Mutating a nanobody against a Prosthecobacter GreA/GreB family factor

The target was a transcription elongation factor of the GreA/GreB family from Prosthecobacter, or possibly one domain of it.

Target sequence: MSKIHYYDRIRLRPLHTTESSEEDDLCIQIVYPQEADAVAGRISSEAPVGQAALHRKEGETITFNAQGQRMRMRIISIEKHGVTA

Starting nanobody (VHH): EVQLVESGGGLVQPGGSLRLSCAASGGISRSDIVGWFRQAPGKEREFVAAIITGILYIAYADSVKGRFTISADNSKNTAYLQMNSLKPEDTAVYYCAKRDKYGRMDWGQGTLVTVSS

Predicted starting complex, target first:
Amino acid sequence: MSKIHYYDRIRLRPLHTTESSEEDDLCIQIVYPQEADAVAGRISSEAPVGQAALHRKEGETITFNAQGQRMRMRIISIEKHGVTA
Amino acid sequence: EVQLVESGGGLVQPGGSLRLSCAASGGISRSDIVGWFRQAPGKEREFVAAIITGILYIAYADSVKGRFTISADNSKNTAYLQMNSLKPEDTAVYYCAKRDKYGRMDWGQGTLVTVSS
């Protein structure tokens, strides 16, 4: 499986609740910081989730700290945007 | 169908504070993005703040960073914008917006904030 690169769209599933389902999945695009647009779901590679996800593969679990809370999420799918790593 | 209703706007003196609320009738899920925008008379609508509660990602426009705080309470289906140290330049109609995981945007009707001496 190819790894997450800039401009890929990824689907993330939270793991710290047994009630998690695909309804809780988050779809975001990892971009360079100057291209961030939160309402469009374009998340900076420097944000905690971006740093944790970049270069990871489908099926991997990522952990990051945001707003004082520890987050765990599984990478459910990657939609490649072009350039391979 | 989602309806967003803003409240908490009003008249306040420079340096004052206001707290805006955005009630979402269809709820706010962790996959949703909630944002605040504002539009002053004769100007284009501009981004103010956004939150994605599922990853606790928060973004602010540079002009409000350090003065405004966005939050959300998914159990109450409500998002908030705490506005401190208000300036005349913050005068605008403030709109709540929600983007779901399919990219559909819903907008509220707006609440007026006037900051004046």

Residues are numbered sequentially along each chain, not by an antibody scheme. The site on the target comprised a hydrophobic patch (Leu26, Ile43, Val49, Phe64, Met71 and Met73), a helical stretch from Ala38 to Ala40, and an acidic run from Glu22 to Asp25. The nanobody's CDR2 covered the patch, its framework residues Phe37 and Phe47 met target Val39, and CDR1 and CDR3 reached both the helical stretch and the acidic run.

All structures and outcomes here were computed, not measured. Each trial was made from, and compared with, the best design so far, called the parent.

1. Ile52Leu + Leu56Val altered CDR2, where Ile52 rested on target Leu26 and Leu56 lay against target Ala66, Gln67, Gln69 and Met71. Predicted binding was far weaker. The nanobody could not be placed reliably, so there were no new contacts to read. Both mutations kept the hydrophobic character, which suggests that shape mattered at one or both positions.

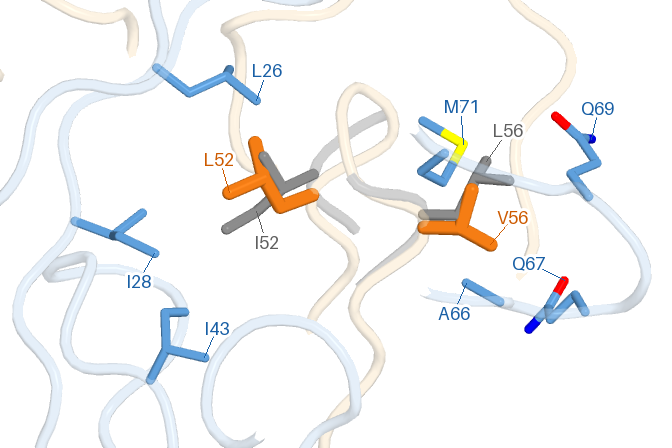
Ile52Leu + Leu56Val near target Leu26, Ala66 and Met71, with old side chains in gray, new ones in orange and target residues in blue. In every panel, a dashed line is a polar contact in that particular model; only those that persist from model to model count as bonds in the text.

2. Ile55Val + Arg99Tyr changed an isoleucine nestled among target Leu26, Val49, Phe64 and Met73, and a CDR3 arginine that lay against target Ala40 and hydrogen-bonded to its backbone. The pair was predicted to diminish binding greatly. No dependable complex emerged. Valine may have underfilled the patch, or tyrosine may have failed to replace the arginine's hydrogen bond.

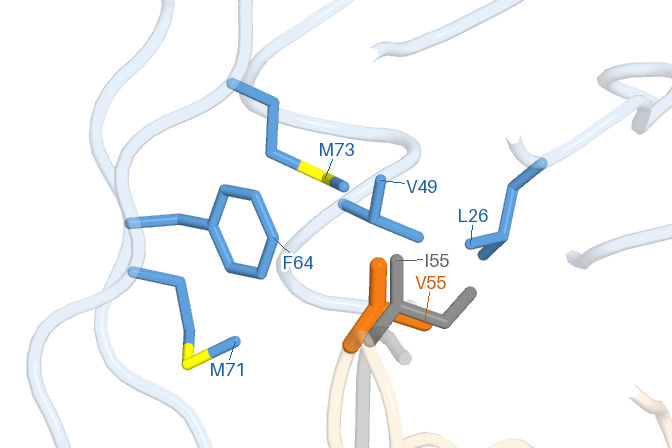
Ile55Val among target Leu26, Val49, Phe64 and Met73.

3. In Ser31Gly + Tyr57His, the CDR1 serine had grazed target Glu23, Asp25 and Leu26, and the CDR2 tyrosine had covered target Ala38, Ile43 and Ala47. The variant was superior by the score and became the parent. Gly31 brushed Asp25 and Leu26, His57 kept only Ile43, and nanobody Lys101 lost its salt bridge to target Glu23. These reduced contacts did not explain the gain, and neither mutation could be credited alone.

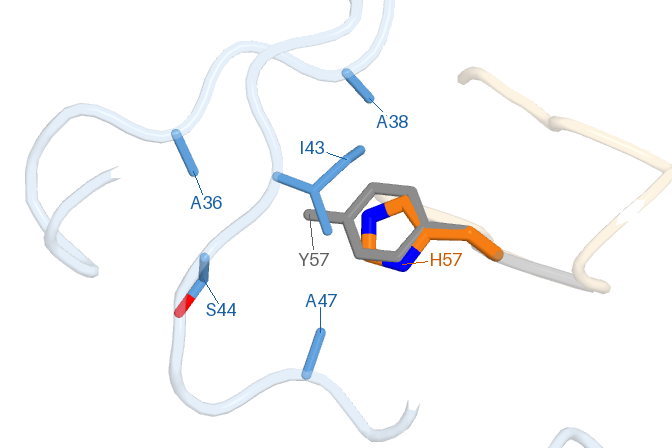
Tyr57His beside target Ala38, Ile43 and Ala47.

4. Ile33Val shortened a CDR1 side chain that touched target Ala38 and Val39. Predicted binding was essentially unchanged, and the parent was kept. Valine still reached Val39, so the lost contact with Ala38 appeared dispensable.

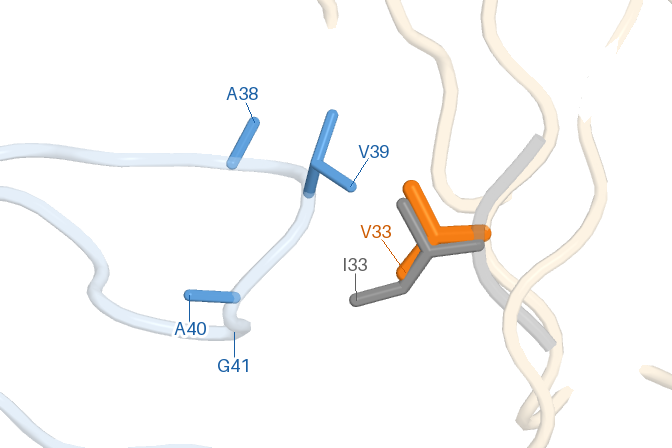
Ile33Val next to target Ala38 and Val39.

5. His57Glu + Lys101Val replaced the histidine on target Ile43 and a CDR3 lysine hydrogen-bonded to the backbone of target Glu22. The result was far inferior by the score. Glu57 only skimmed target Ala47 and Pro48, while Val101 settled against target Asp25 and Cys27. Nanobody Ile52 gained contact with Ile43, but Arg30 lost its salt bridge to target Asp24. A carboxylate beside a nonpolar surface was one plausible cost, and removing a positive charge near the acidic run was another.

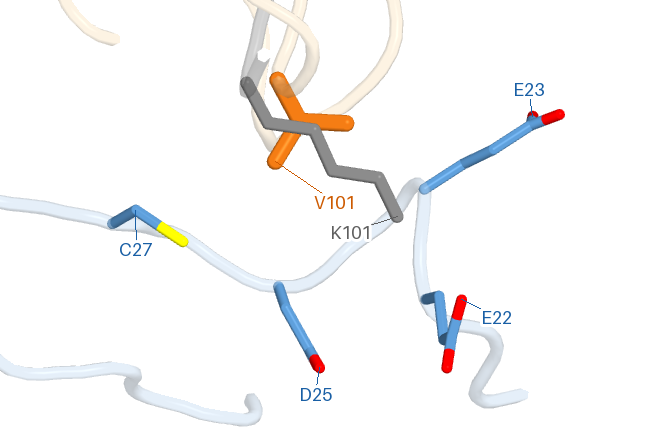
Lys101Val with target Glu22, Glu23, Asp25 and Cys27.

6. Arg30Ser + Ile58Leu exchanged a CDR1 arginine that touched target Thr17 and paired with Asp24, and a CDR2 isoleucine in faint contact with target Gln67. Predicted binding was stronger, and both mutations were carried forward. Ser30 hydrogen-bonded to the Asp24 backbone, and Leu58 sat more fully against Gln67. An exposed salt bridge often contributes little, so a short side chain bonding to the backbone may have served better, although this trial did not separate the mutations.

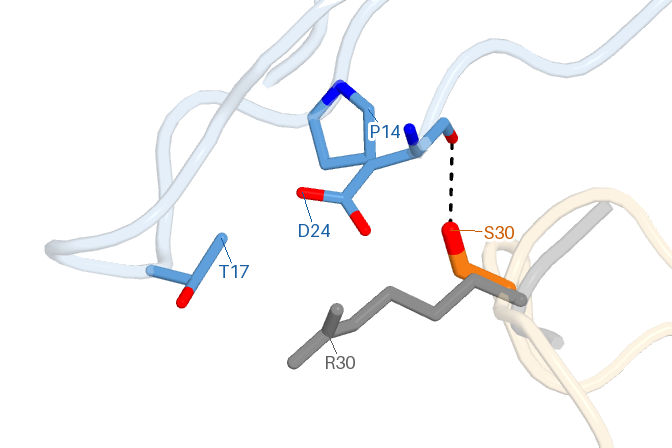
Arg30Ser near target Pro14, Thr17 and Asp24.

7. Leu58Ser put a small hydroxyl-bearing residue where leucine had leaned on target Gln67. The mutation was predicted to diminish binding. Yet Ser58 hydrogen-bonded to Gln67, as did the backbone of nanobody Leu56, while Arg99 bonded to the backbone of target Val39 and Ile52 reached target Ile43. Hydrogen bonds must compete with water, and these probably did not repay the loss of nonpolar bulk.

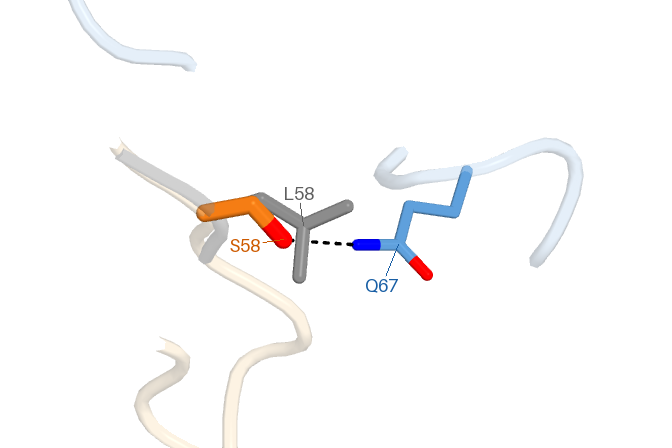
Leu58Ser beside target Gln67.

8. Gly31Ser + Leu58Thr changed a glycine lying loosely by target Asp24, Asp25 and Leu26, along with the leucine on target Gln67. This design was inferior by the score. Both new side chains made only glancing contacts, although nanobody Ile52 gained target Leu26 and Ile43, and Leu56 formed a backbone hydrogen bond to Gln67. A polar residue at 58 may again have been costly, but the restored serine could have shared the blame.

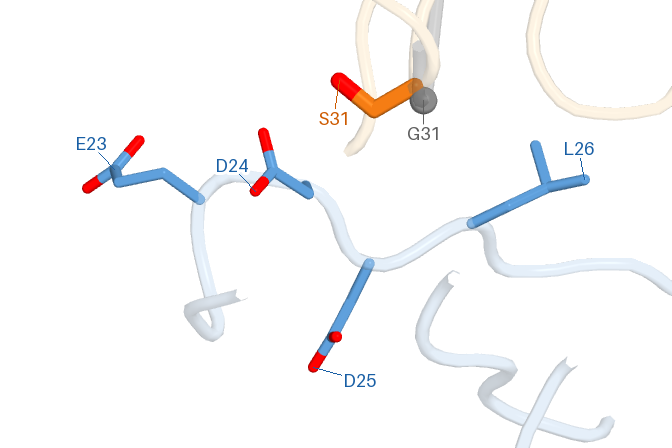
Gly31Ser alongside target Glu23 to Leu26.

9. Ile33Leu + His57Gln replaced the residues resting on target Val39 and Ile43, respectively. Predicted binding was much weaker. Leu33 touched Ala38 and Val39, and Gln57 still met Ile43, while nanobody Arg99 traded its contact with target Ala40 for a hydrogen bond to the Val39 backbone. Such modest shifts hardly accounted for the drop; altered branching at 33 or loss of the ring at 57 may have mattered.

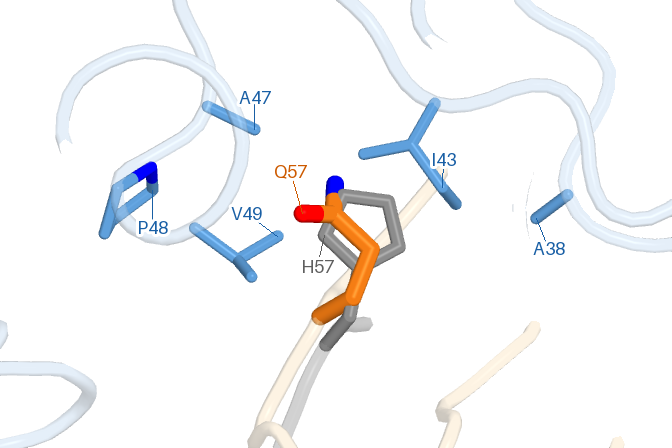
His57Gln with target Ala38, Ile43 and Ala47.

10. Gly31Lys + Ile33Phe enlarged two CDR1 residues, the glycine at the edge of the acidic run and the isoleucine on target Val39. Together they were predicted to diminish binding sharply. Lys31 stretched along target Glu23, Asp24 and Asp25 and bonded to the Glu23 backbone, and Phe33 covered Ala38 and Val39. Nanobody Arg99 gained a bond to the Val39 backbone, but Met105 lost its hold on that valine. The added bulk may have crowded the interface despite the lysine's complementary charge.

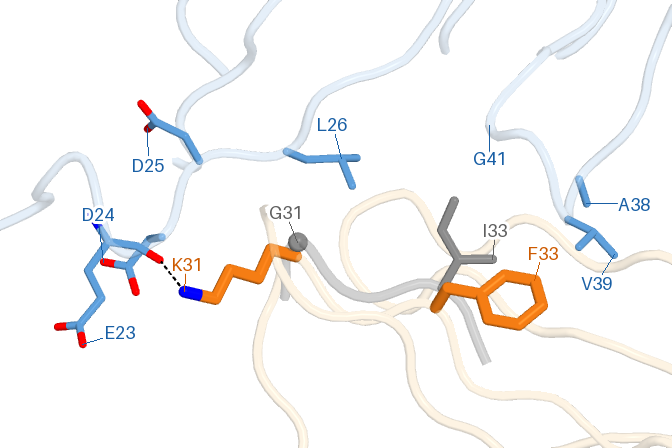
Gly31Lys + Ile33Phe near target Glu23 to Leu26, Ala38 and Val39.

11. Leu58Phe substituted an aromatic ring for the leucine against target Gln67. By the score, the variant was about level with the parent, which was retained. Phe58 also lay on Gln67, suggesting that this position accepted hydrophobic side chains of different shapes.

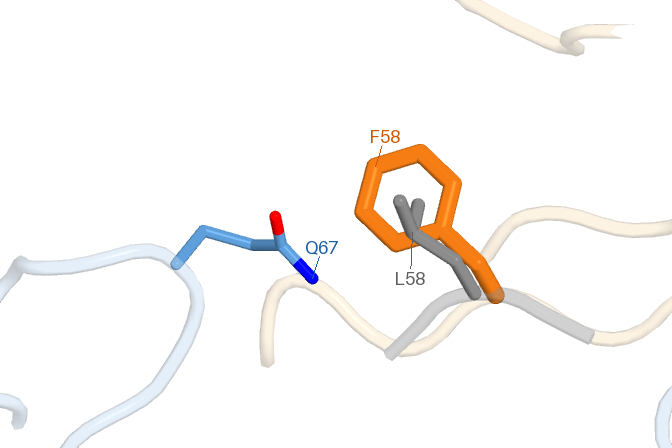
Leu58Phe next to target Gln67.

12. Gly54Leu + Leu56Gly moved a leucine within CDR2. Gly54 had been in marginal contact with target Leu26, Met71 and Met73, while Leu56 had spanned target Ala66, Gln67, Gln69 and Met71. Predicted binding came out far weaker. Leu54 engaged target Pro14, Leu26 and Met73, and nanobody Ile52 gained Leu26, but Gly56 scarcely reached Ala66 and Gln67, and Ser30 lost its bond to target Asp24. Removing the Leu56 side chain was a likely cost, though Leu54 may also have been too large.

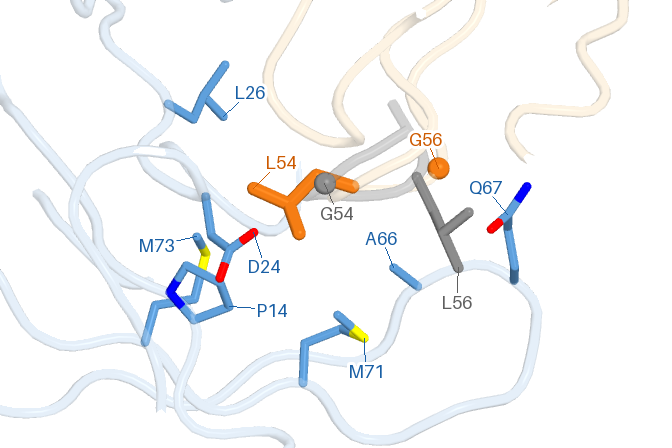
Gly54Leu + Leu56Gly among target Pro14, Leu26, Ala66, Gln67 and Met73.

13. Gly54Ala added a methyl group to the glycine that skirted target Leu26, Met71 and Met73. It was predicted to boost binding, and this design became the parent. Ala54 and nanobody Ile52 both now pressed against Leu26. As the only mutation, it earned the credit, probably by filling a small gap at the hydrophobic patch and perhaps by stiffening the loop.

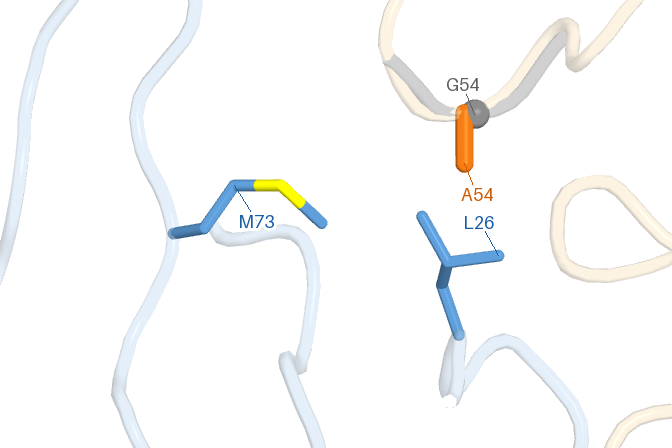
Gly54Ala beside target Leu26 and Met73.

14. Gly31Asp + Met105Glu replaced the glycine bordering target Asp24, Asp25 and Leu26, and the CDR3 methionine on target Val39. The variant was far inferior by the score. Asp31 only brushed the acidic run and Leu26, and Glu105 found no lasting partner, although nanobody Arg99 and Lys101 gained bonds to the backbones of target Val39 and Glu23. Charge repulsion at 31 and lost hydrophobic contact at 105 were both plausible causes.

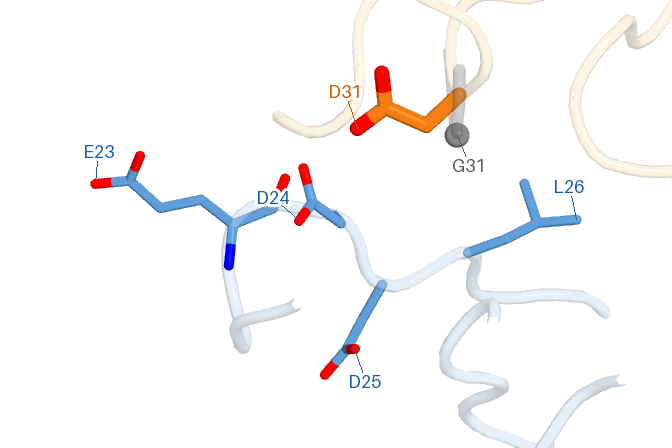
Gly31Asp with target Glu23, Asp24, Asp25 and Leu26.

15. Leu58Ile restored the starting residue in place of the leucine on target Gln67. Predicted binding hardly moved, so the parent kept leucine. Ile58 made only light contact with Gln67, implying that a close fit there was unnecessary. It also suggested that Arg30Ser had supplied the gain in trial 6, although the parent had since acquired Ala54.

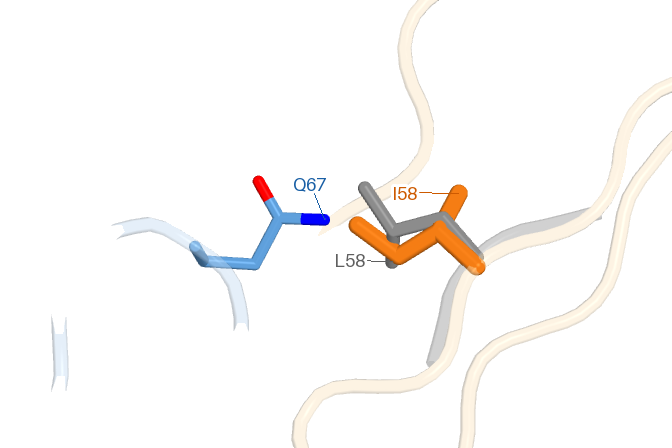
Leu58Ile near target Gln67.

16. Ile52Leu + Ile55Pro changed the isoleucine on target Leu26 and the one set among target Leu26, Val49, Phe64 and Met73. The pair was predicted to diminish binding severely, and the model gave no trustworthy arrangement of the complex. Proline could have distorted CDR2 and left the patch poorly filled. Ile52Leu had also been present in trial 1 but was never tested alone, so its share remained unknown.

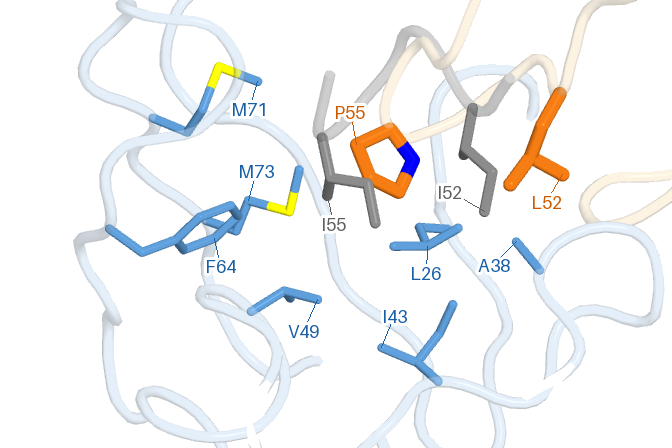
Ile52Leu + Ile55Pro among target Leu26, Ile43, Val49, Phe64 and Met73.

17. Ile33Leu + His57Glu altered the isoleucine against target Val39 and the histidine against target Ile43. Predicted binding was far weaker than the parent's. Leu33 kept Val39, but Glu57 merely grazed Ile43, Ala47 and Pro48. Nanobody Met105 came away from Val39, and Arg99 again exchanged target Ala40 for the Val39 backbone. That echo of trial 9 hinted that Leu33 disturbed CDR3, while glutamate probably suited its nonpolar surroundings poorly, as in trial 5.

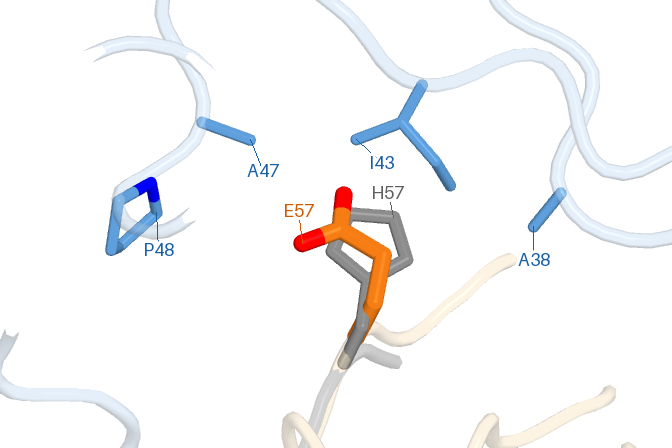
His57Glu beside target Ile43, Ala47 and Pro48.

The best design was that of trial 13, carrying Arg30Ser + Ser31Gly + Gly54Ala + Tyr57His + Ile58Leu. Its predicted binding was far stronger than that of the starting nanobody, and its interface was modelled with confidence.

Final sequence: EVQLVESGGGLVQPGGSLRLSCAASGGISSGDIVGWFRQAPGKEREFVAAIITAILHLAYADSVKGRFTISADNSKNTAYLQMNSLKPEDTAVYYCAKRDKYGRMDWGQGTLVTVSS

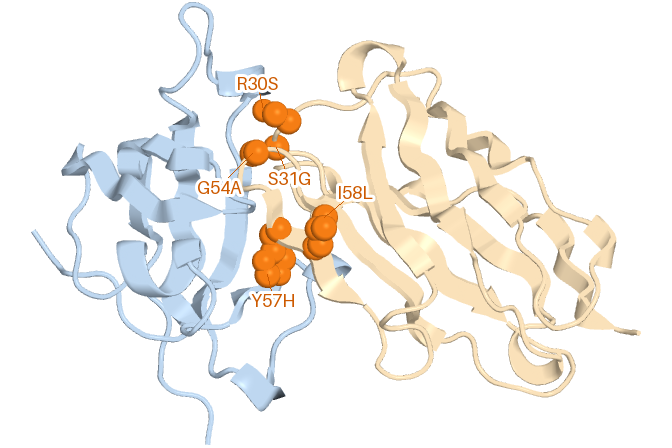
The final complex, with the target in pale blue, the nanobody in pale orange and the side chains that differ from the start as orange spheres.

Against this target, the predictions favored a closely fitted hydrophobic CDR2: Ile52 and a small Ala54 on target Leu26, Ile55 among target Leu26, Val49, Phe64 and Met73, and Leu56 across target Ala66, Gln67, Gln69 and Met71. Every variant that altered nanobody position 52, 55 or 56 fared far worse, though always with a second mutation present. The best designs had histidine at 57, against target Ile43. Position 58 took leucine, isoleucine or phenylalanine about equally well.

Around target Val39, the predictions favored a nonpolar collar of nanobody Phe37, Phe47, Met105 and a beta-branched isoleucine or valine at 33, with Arg99 on target Ala40; the phenylalanines were never varied. Beside the acidic run they favored small neutral residues, Ser30 bonding to the target backbone and glycine at 31. Nanobody Lys101 also bonded to the backbone there, although it sat near the like charge of target Arg11.

The predictions argued against a small polar residue at 58 and, on the evidence of paired mutations, against acidic residues at 31, 57 or 105, glutamine at 57, lysine at 31, and leucine or phenylalanine at 33. Extra hydrogen bonds did not rescue designs that gave up hydrophobic fit.